Antibody Fv design against cell division protein ZapA

The binder covered a mostly helical surface of cell division protein ZapA from Membranihabitans, where two helices and the loop between them present a mixture of charged and hydrophobic side chains. All structures were modelled, and each mutation's effect on binding was judged by computation rather than measured.

Target sequence: MSDRDTKSLKVVIGGVNIPVKVHESEADQIHDISAKINTTLKDIQIRYPDKKLEEALAMTVLSLMVQKETETQVFPGEDELMDSFDQVDDLLDKLLQ

Starting Fv: VH: QVQLQESGPGLVAPSQSLSITCTVSGFSLVFPEDNWVRQPPGKGLEWLGMINFFDNAHYNSALKSRLSISKDNSKSQVFLKMNSLHTDDTARYYCARFYLIKKAYWGQGTTLTVSS VL: DIVLTQSPASLSASVGETVTITCRASGNIEGFLAWYQQKQGKSPQLLVYYASNLADGVPSRFSGSGSGTQYSLKINSLQPDDFGSYYCQHRYSLPYTFGGGTKLEIK

This is the structural model for those sequences.
Amino acid sequence: MSDRDTKSLKVVIGGVNIPVKVHESEADQIHDISAKINTTLKDIQIRYPDKKLEEALAMTVLSLMVQKETETQVFPGEDELMDSFDQVDDLLDKLLQ
Amino acid sequence: QVQLQESGPGLVAPSQSLSITCTVSGFSLVFPEDNWVRQPPGKGLEWLGMINFFDNAHYNSALKSRLSISKDNSKSQVFLKMNSLHTDDTARYYCARFYLIKKAYWGQGTTLTVSS
Amino acid sequence: DIVLTQSPASLSASVGETVTITCRASGNIEGFLAWYQQKQGKSPQLLVYYASNLADGVPSRFSGSGSGTQYSLKINSLQPDDFGSYYCQHRYSLPYTFGGGTKLEIK
């Protein structure tokens, strides 16, 4: 990809401005991704209004990454998936306490 | 696949209490919310309450004094208790597991009849 | 509490027709609206979430739209399998109320 075809954007996630450089053909995809993140974050904030922004963002990342794993792969065994959830749940409990 | 199954008493006398158990099986996404919904014969859906991932329960305002929702994660079970039953509580009772607004899994429901 | 008013309460239509069901909220729910289909004797099934996103496996002849307090479910080219009841529900604030329902009958 040539640097001549790159575009500078500001992506807003949870009120945070993130400058990015992307190929011109990818600009719409980046906006769609940020919109998905912000909608999921808002949904979580409605469900858990007592969580601080960093906690809500951590929950958003976990929710989206777990969703992506279940949509894009032939499932490993249920046991392997449950082990992954347990590891993430332990980390999230530490973070959110 | 996520599956839910309700189990309840079927027939109960007025003024008694209802206990229904929802057993959940299958893969679980994160941050489930377990909801209870009822439907009287020939009528619409009524939200009763839910228990969230952090074990906080919330209830329908009109029924709050009679409802209790709890869960046992080690058995994958969610419980609905309703006290002081009236004949108007006759309905099909559903449990439903939500992952945010975007995924919902419903049980088949169990019928409660409140009659002398 | 936010009240959802569905209309019409019942509707008859022929196979191949297009129908629209509306849901009006008593307060802004910011697109946190879901639509459910309930066939006779069955549990509700999610059709639409976030007002306009189709749930997995839902045919593209279904579409949701709206914002603020006004929402619609449109069914293009009705099929016999579309017979049943339809409910909106908001999940913007507790309690998560349902609309009164719309019964769709196929002529």

Residues are numbered sequentially along each chain, not by an antibody scheme. Initially, CDR-H1 lay along the target helix carrying Met59 and Leu62, and CDR-H2 met the loop around target Tyr48. CDR-H3 and the light chain shared the helix carrying target Asp43 and Arg47. Each candidate was built on the reference, meaning the best design so far, beginning with the starting Fv.

The first candidate combined heavy-chain Lys102Tyr with light-chain Tyr92Phe, and computed binding went up. In CDR-H3, the lysine had hydrogen-bonded to target Gln67. The tyrosine lay against target Lys36, Thr40 and Gln67 and hydrogen-bonded to Thr40, while either light-chain ring touched target Ile46. Bridging both helices may explain the gain, although neither mutation was tested alone. This candidate became the reference.

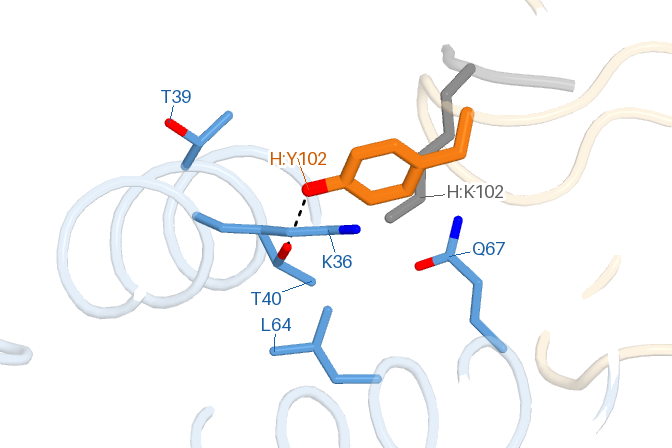
Heavy-chain Lys102Tyr, with the old side chain gray, the new one orange, and target residues including Lys36, Thr40 and Gln67 blue. In every panel, a dashed line is a polar contact in that particular model; the text follows the consensus of the predictions, so the two can differ.

Heavy-chain Phe54Gly and Tyr102Ile were together predicted to be deleterious. The CDR-H2 phenylalanine had nestled among target Tyr48, Lys51 and Met59, whereas glycine only grazed Tyr48. Isoleucine lost the hydrogen bond to target Thr40 and scarcely reached Gln67. Removing either ring could have been costly, and the reference stood.

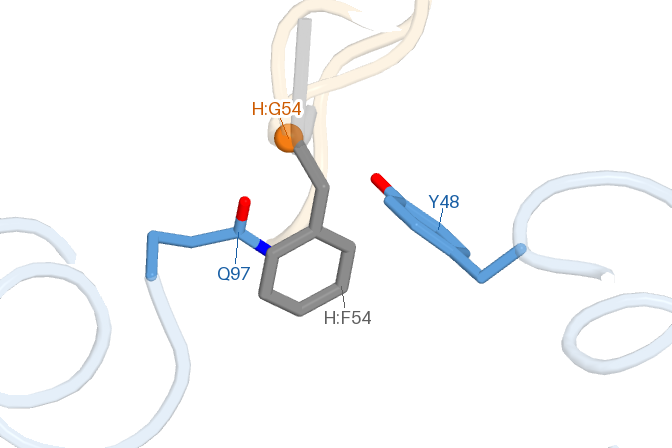
Heavy-chain Phe54Gly near target Tyr48 and Gln97, with the old binder overlaid on the new pose.

Heavy-chain Asn56Ser with light-chain Arg91Ser was predicted to stabilize the complex. The CDR-L3 arginine had made a backbone hydrogen bond to target Arg47, but also placed a positive charge beside it. With serine there, target Arg47 gained a salt bridge to heavy-chain Glu33, and its backbone bonded to heavy-chain Asn52. Relief of repulsion is a plausible explanation, though heavy-chain position 56, which had no lasting target contact, could have contributed indirectly. Both mutations were carried forward.

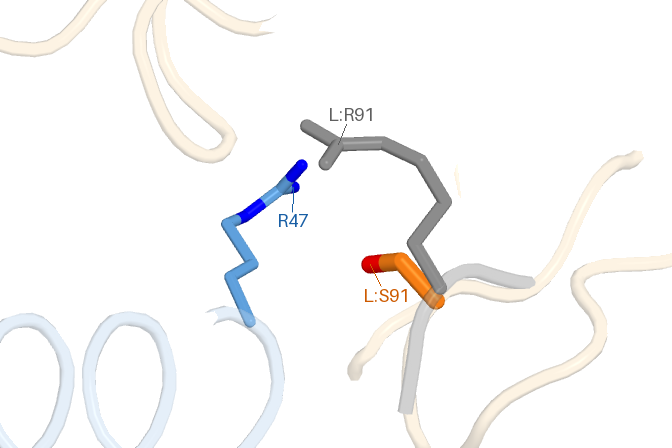
Light-chain Arg91Ser beside target Arg47, with the old binder superimposed on the new pose.

With heavy-chain Phe31Leu and light-chain Phe32Tyr, computed binding went down. The CDR-H1 leucine kept target Met59 but exchanged Leu62 for Tyr48. In CDR-L1, the tyrosine bonded to the backbone of target Thr39 and lost the phenylalanine's contact with Ile46. The new interactions apparently did not repay the lost hydrophobic packing, and the pair was dropped.

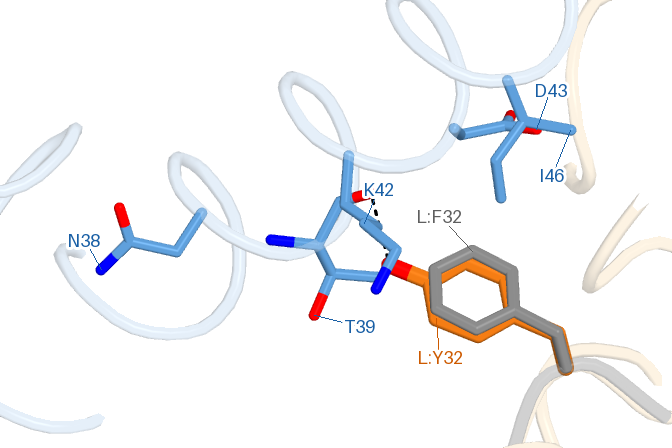
Light-chain Phe32Tyr among target Thr39, Lys42, Asp43 and Ile46.

Heavy-chain Phe31Trp plus Leu100Asn was expected to hurt considerably. Tryptophan retained target Met59 and Leu62 and added hydrogen bonds to Tyr48, Met59 and Ser63. Asparagine, however, gave up the CDR-H3 leucine's packing against target Asp43 and Ile44. That loss, or the bulk of the indole ring, may have outweighed the added bonds. Neither mutation was kept.

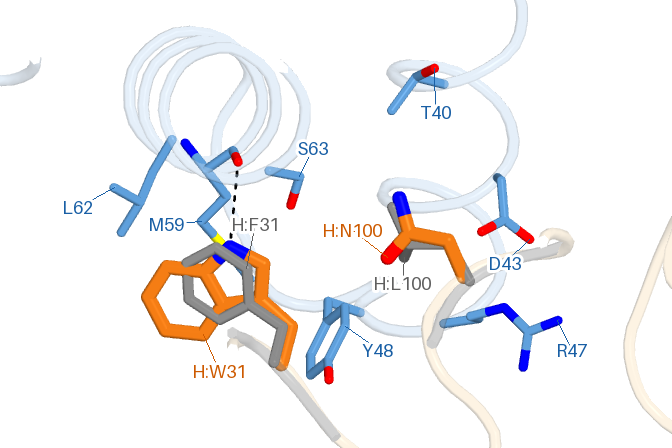
Heavy-chain Phe31Trp and Leu100Asn with target Asp43, Arg47, Tyr48, Met59, Leu62 and Ser63.

The next candidate carried heavy-chain Phe54Lys and Ile101Asn, which were predicted to destabilize the complex. Lysine replaced the ring's packing with a positive charge near target Lys51, probably a repulsive arrangement. Asparagine traded packing against target Asp43 for an additional hydrogen bond to it. The binder also shifted, and CDR-H2 lost hydrogen bonds to target Arg47 and Tyr48. The reference was unchanged.

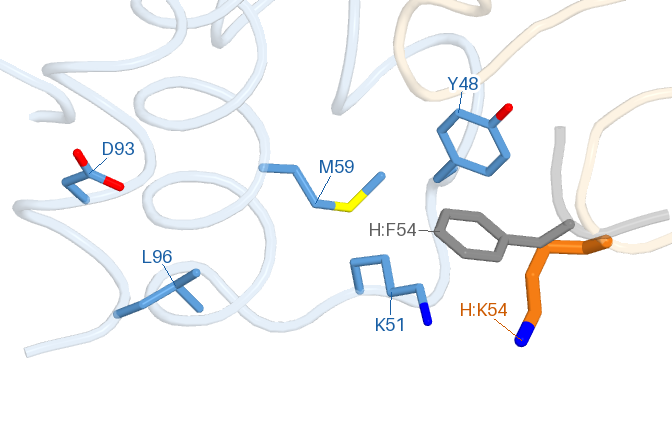
Heavy-chain Phe54Lys near target Tyr48, Lys51 and Met59.

Heavy-chain Ser28Ile and light-chain Phe92Leu lowered computed binding. Neither heavy-chain residue engaged the target consistently, and the light-chain leucine, like the phenylalanine, only brushed target Lys42 and Ile46. Elsewhere, heavy-chain Tyr102 lost target Gln67, while light-chain Glu30 gained a salt bridge to target Lys42. These contacts offered no clear explanation, and the candidate was set aside.

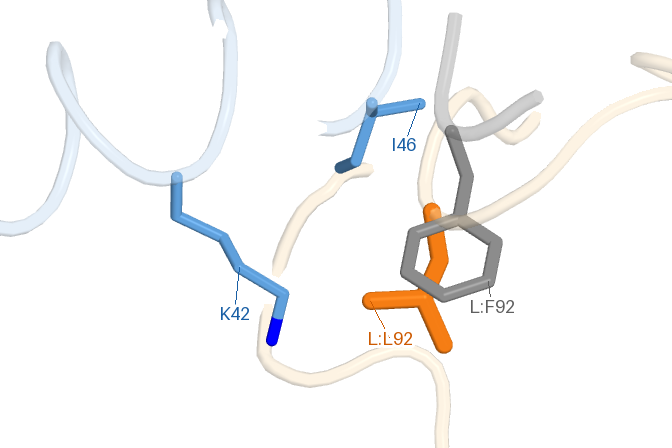
Light-chain Phe92Leu with target Lys42 and Ile46.

For heavy-chain Leu100Val with Tyr102Arg, computed binding fell sharply. Valine still touched target Asp43 and Ile44, but the backbone hydrogen bond to Arg47 disappeared. Arginine formed a salt bridge with target Glu71 in place of the tyrosine's contacts, and heavy-chain Ile101 lost its backbone bond to target Asp43. This suggested a less well-seated CDR-H3, and both mutations were discarded.

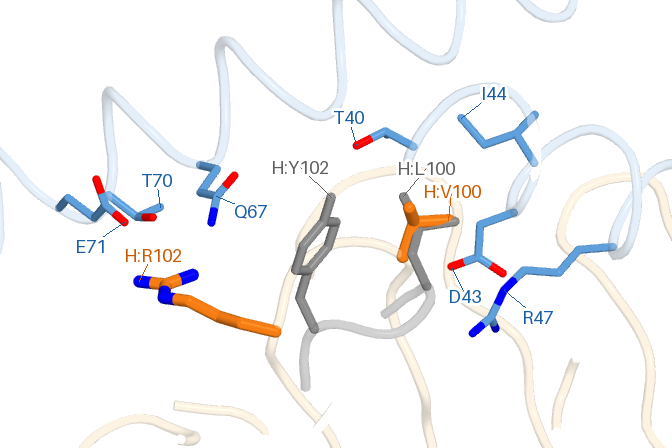
Heavy-chain Leu100Val and Tyr102Arg with target Thr40, Asp43, Ile44, Arg47 and Glu71.

Heavy-chain Phe53Ser together with light-chain Phe92Gly was predicted to be beneficial. Serine preserved both the packing and the backbone hydrogen bond from CDR-H2 to target Tyr48. Glycine remained at the margin of target Ile46, as the phenylalanine had been. Both rings seemed dispensable, but no new contact accounted for the improvement. This candidate became the reference.

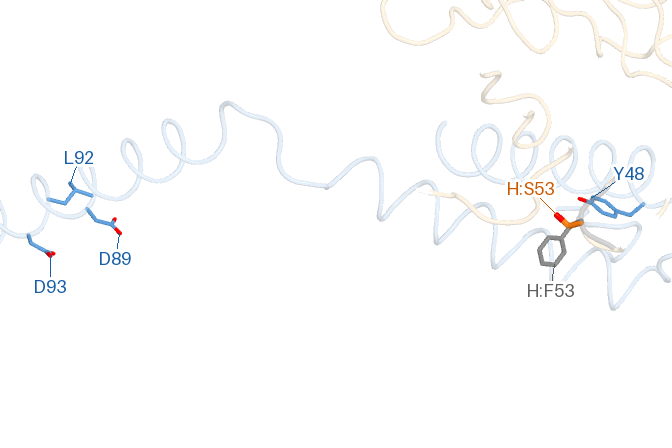
Heavy-chain Phe53Ser with target Tyr48, Asp89, Leu92 and Asp93.

Pairing heavy-chain Asn52Phe with light-chain Gly92Tyr was predicted to destabilize the complex greatly. Phenylalanine rested against target Arg47 and Tyr48 but could not reproduce the asparagine's hydrogen bond to the Arg47 backbone. Heavy-chain Ser53 lost target Tyr48, and heavy-chain Phe54 lost target Lys51, suggesting that the added bulk disturbed CDR-H2. The light-chain tyrosine made only glancing contact. The pair was not adopted.

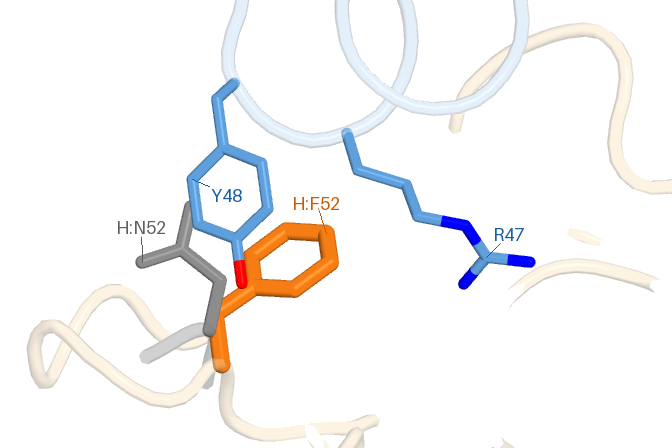
Heavy-chain Asn52Phe beside target Arg47 and Tyr48.

Heavy-chain Leu100Lys and light-chain Tyr96Trp were expected to hurt. Lysine kept the leucine's contacts and also reached target Asp43 and Ser63. In CDR-L3, tryptophan lay against target Ile46 and Arg47 without the tyrosine's hydrogen bond to Arg47. Heavy-chain Tyr102 also lost target Lys36 and Thr40, so the added packing may have come at the expense of more useful interactions. The reference was retained.

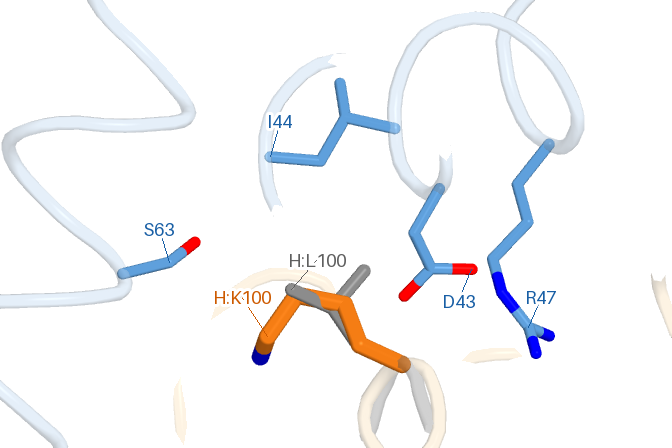
Heavy-chain Leu100Lys among target Asp43, Ile44, Arg47 and Ser63, with the old binder overlaid on the new pose.

A candidate with heavy-chain Phe54Trp and light-chain Phe32Asn showed a large drop in computed binding. Tryptophan met the same target residues as its predecessor. The light-chain ring had spanned target Thr39, Lys42, Asp43 and Ile46, whereas asparagine hardly reached even Ile46. Uncovering that patch was a likely cause, though a cost from tryptophan could not be excluded. Neither mutation went forward.

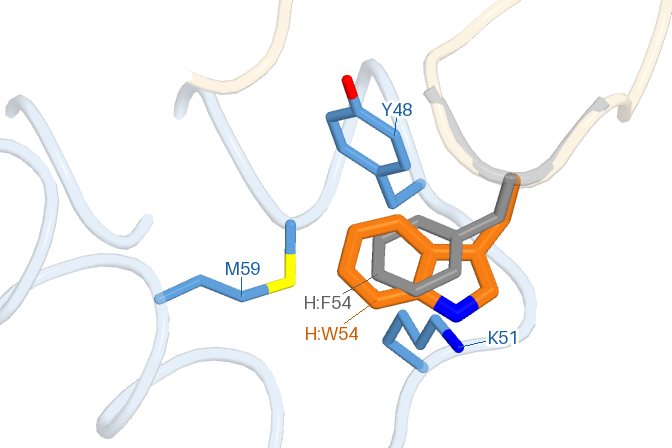
Heavy-chain Phe54Trp with target Tyr48, Lys51 and Met59.

Heavy-chain Pro32Thr with light-chain Phe32His was predicted to be strongly deleterious. In CDR-H1, threonine gained a backbone hydrogen bond to target Tyr48, which proline had only skimmed, but heavy-chain Ser53 lost its hold on that residue. Histidine kept the light-chain ring's contacts except target Ile46. Losing either the proline's rigidity or that hydrophobic contact could have mattered, and the pair was rejected.

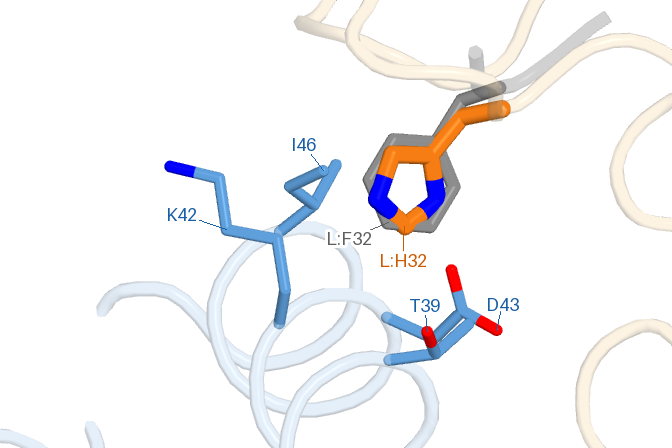
Light-chain Phe32His among target Thr39, Lys42, Asp43 and Ile46.

After heavy-chain Leu100Phe and light-chain Ser91Glu were introduced, computed binding went down steeply. Phenylalanine preserved the leucine's contacts and added target Ser63, and glutamate formed a salt bridge with target Arg47, which serine had scarcely touched. The contacts did not explain the result, although crowding by the ring or the cost of burying a charge were possibilities. The reference stayed in place.

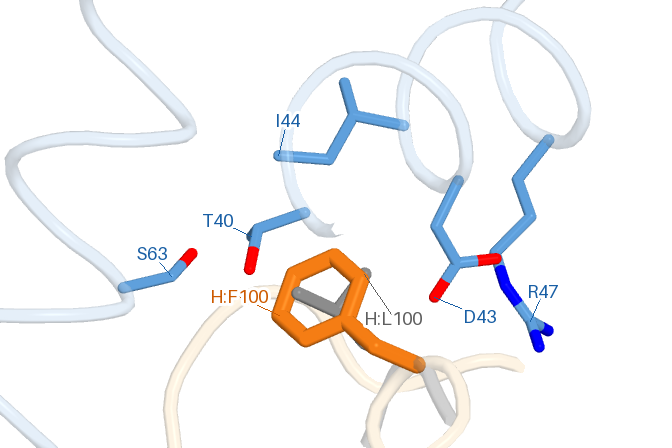
Heavy-chain Leu100Phe with target Asp43, Ile44, Arg47 and Ser63.

Heavy-chain Ser53Tyr and His58Asn, both in CDR-H2, were predicted to be roughly neutral. Tyrosine held target Tyr48 as serine and phenylalanine had, consistent with a backbone hydrogen bond that tolerates different side chains. Asparagine gave up only the histidine's faint contact with target Pro49. The candidate did not replace the reference.

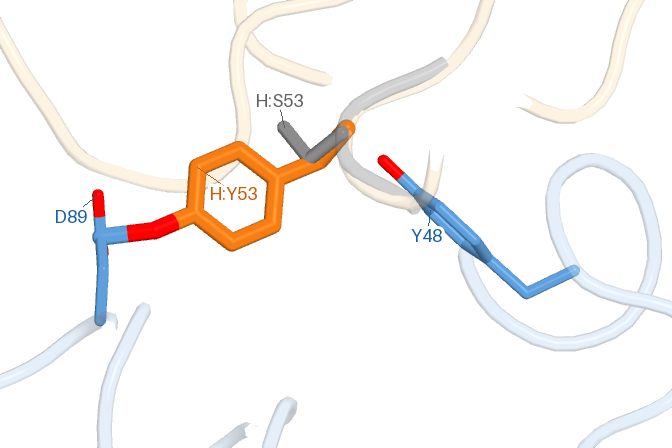
Heavy-chain Ser53Tyr near target Tyr48 and Asp89, with the old binder superimposed on the new pose.

Heavy-chain Phe31Ala and Asn52Gly were expected to hurt severely. Alanine no longer packed against target Met59 and Leu62. Glycine lost the hydrogen bond to the backbone of target Arg47 and most of the contact with Tyr48. Shortening both side chains probably loosened CDR-H1 and CDR-H2 together, and the mutations were not kept.

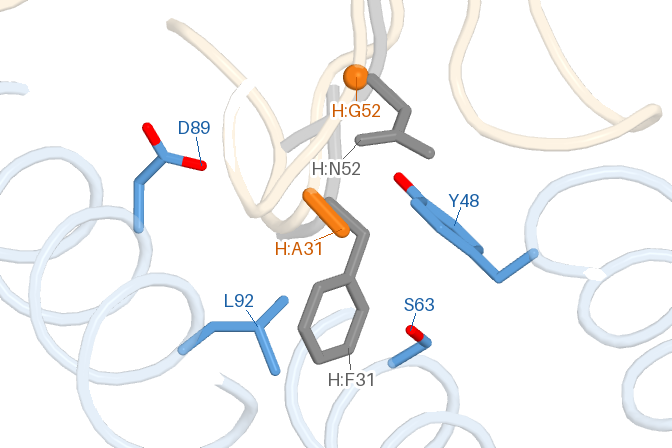
Heavy-chain Phe31Ala and Asn52Gly with target Tyr48, Ser63, Asp89 and Leu92, the old binder overlaid on the new pose.

The best design overall was the ninth candidate, with a confidently predicted interface and computed binding far above that of the starting Fv. It carried heavy-chain Phe53Ser, Asn56Ser and Lys102Tyr, and light-chain Arg91Ser and Tyr92Gly, the last by way of phenylalanine.

Final Fv: VH: QVQLQESGPGLVAPSQSLSITCTVSGFSLVFPEDNWVRQPPGKGLEWLGMINSFDSAHYNSALKSRLSISKDNSKSQVFLKMNSLHTDDTARYYCARFYLIYKAYWGQGTTLTVSS VL: DIVLTQSPASLSASVGETVTITCRASGNIEGFLAWYQQKQGKSPQLLVYYASNLADGVPSRFSGSGSGTQYSLKINSLQPDDFGSYYCQHSGSLPYTFGGGTKLEIK

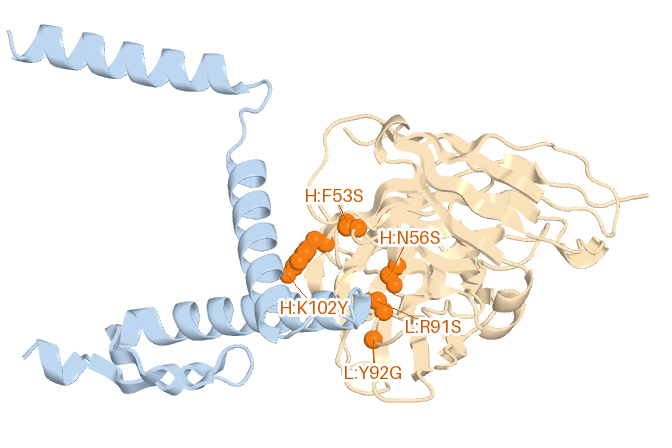
The whole final complex, with the target pale blue, the binder pale orange, and side chains that differ from the start as orange spheres.

Because mutations came in pairs, preferences at single positions remain inferences. The predictions favored aromatic rings at four sites: heavy-chain Phe31 on target Met59 and Leu62, heavy-chain Phe54 among target Tyr48, Lys51 and Met59, heavy-chain Tyr102 at target Lys36 and Thr40, and light-chain Phe32 across the target helix from Thr39 to Ile46. Over target Ile44, they favored leucine at heavy-chain position 100, as every candidate that replaced it fared worse. Around target Arg47, they favored acidic heavy-chain Glu33, hydrogen bonds from heavy-chain Asn52 and light-chain Tyr96, and a small, neutral residue at light-chain position 91. Small residues sufficed at heavy-chain position 53 and light-chain position 92.

The predictions argued against placing positive charge beside target Arg47 or Lys51, removing the four rings, or adding bulk at heavy-chain positions 52 and 100. An extra hydrogen bond or salt bridge was no guarantee of better computed binding, especially when established packing was lost along the way.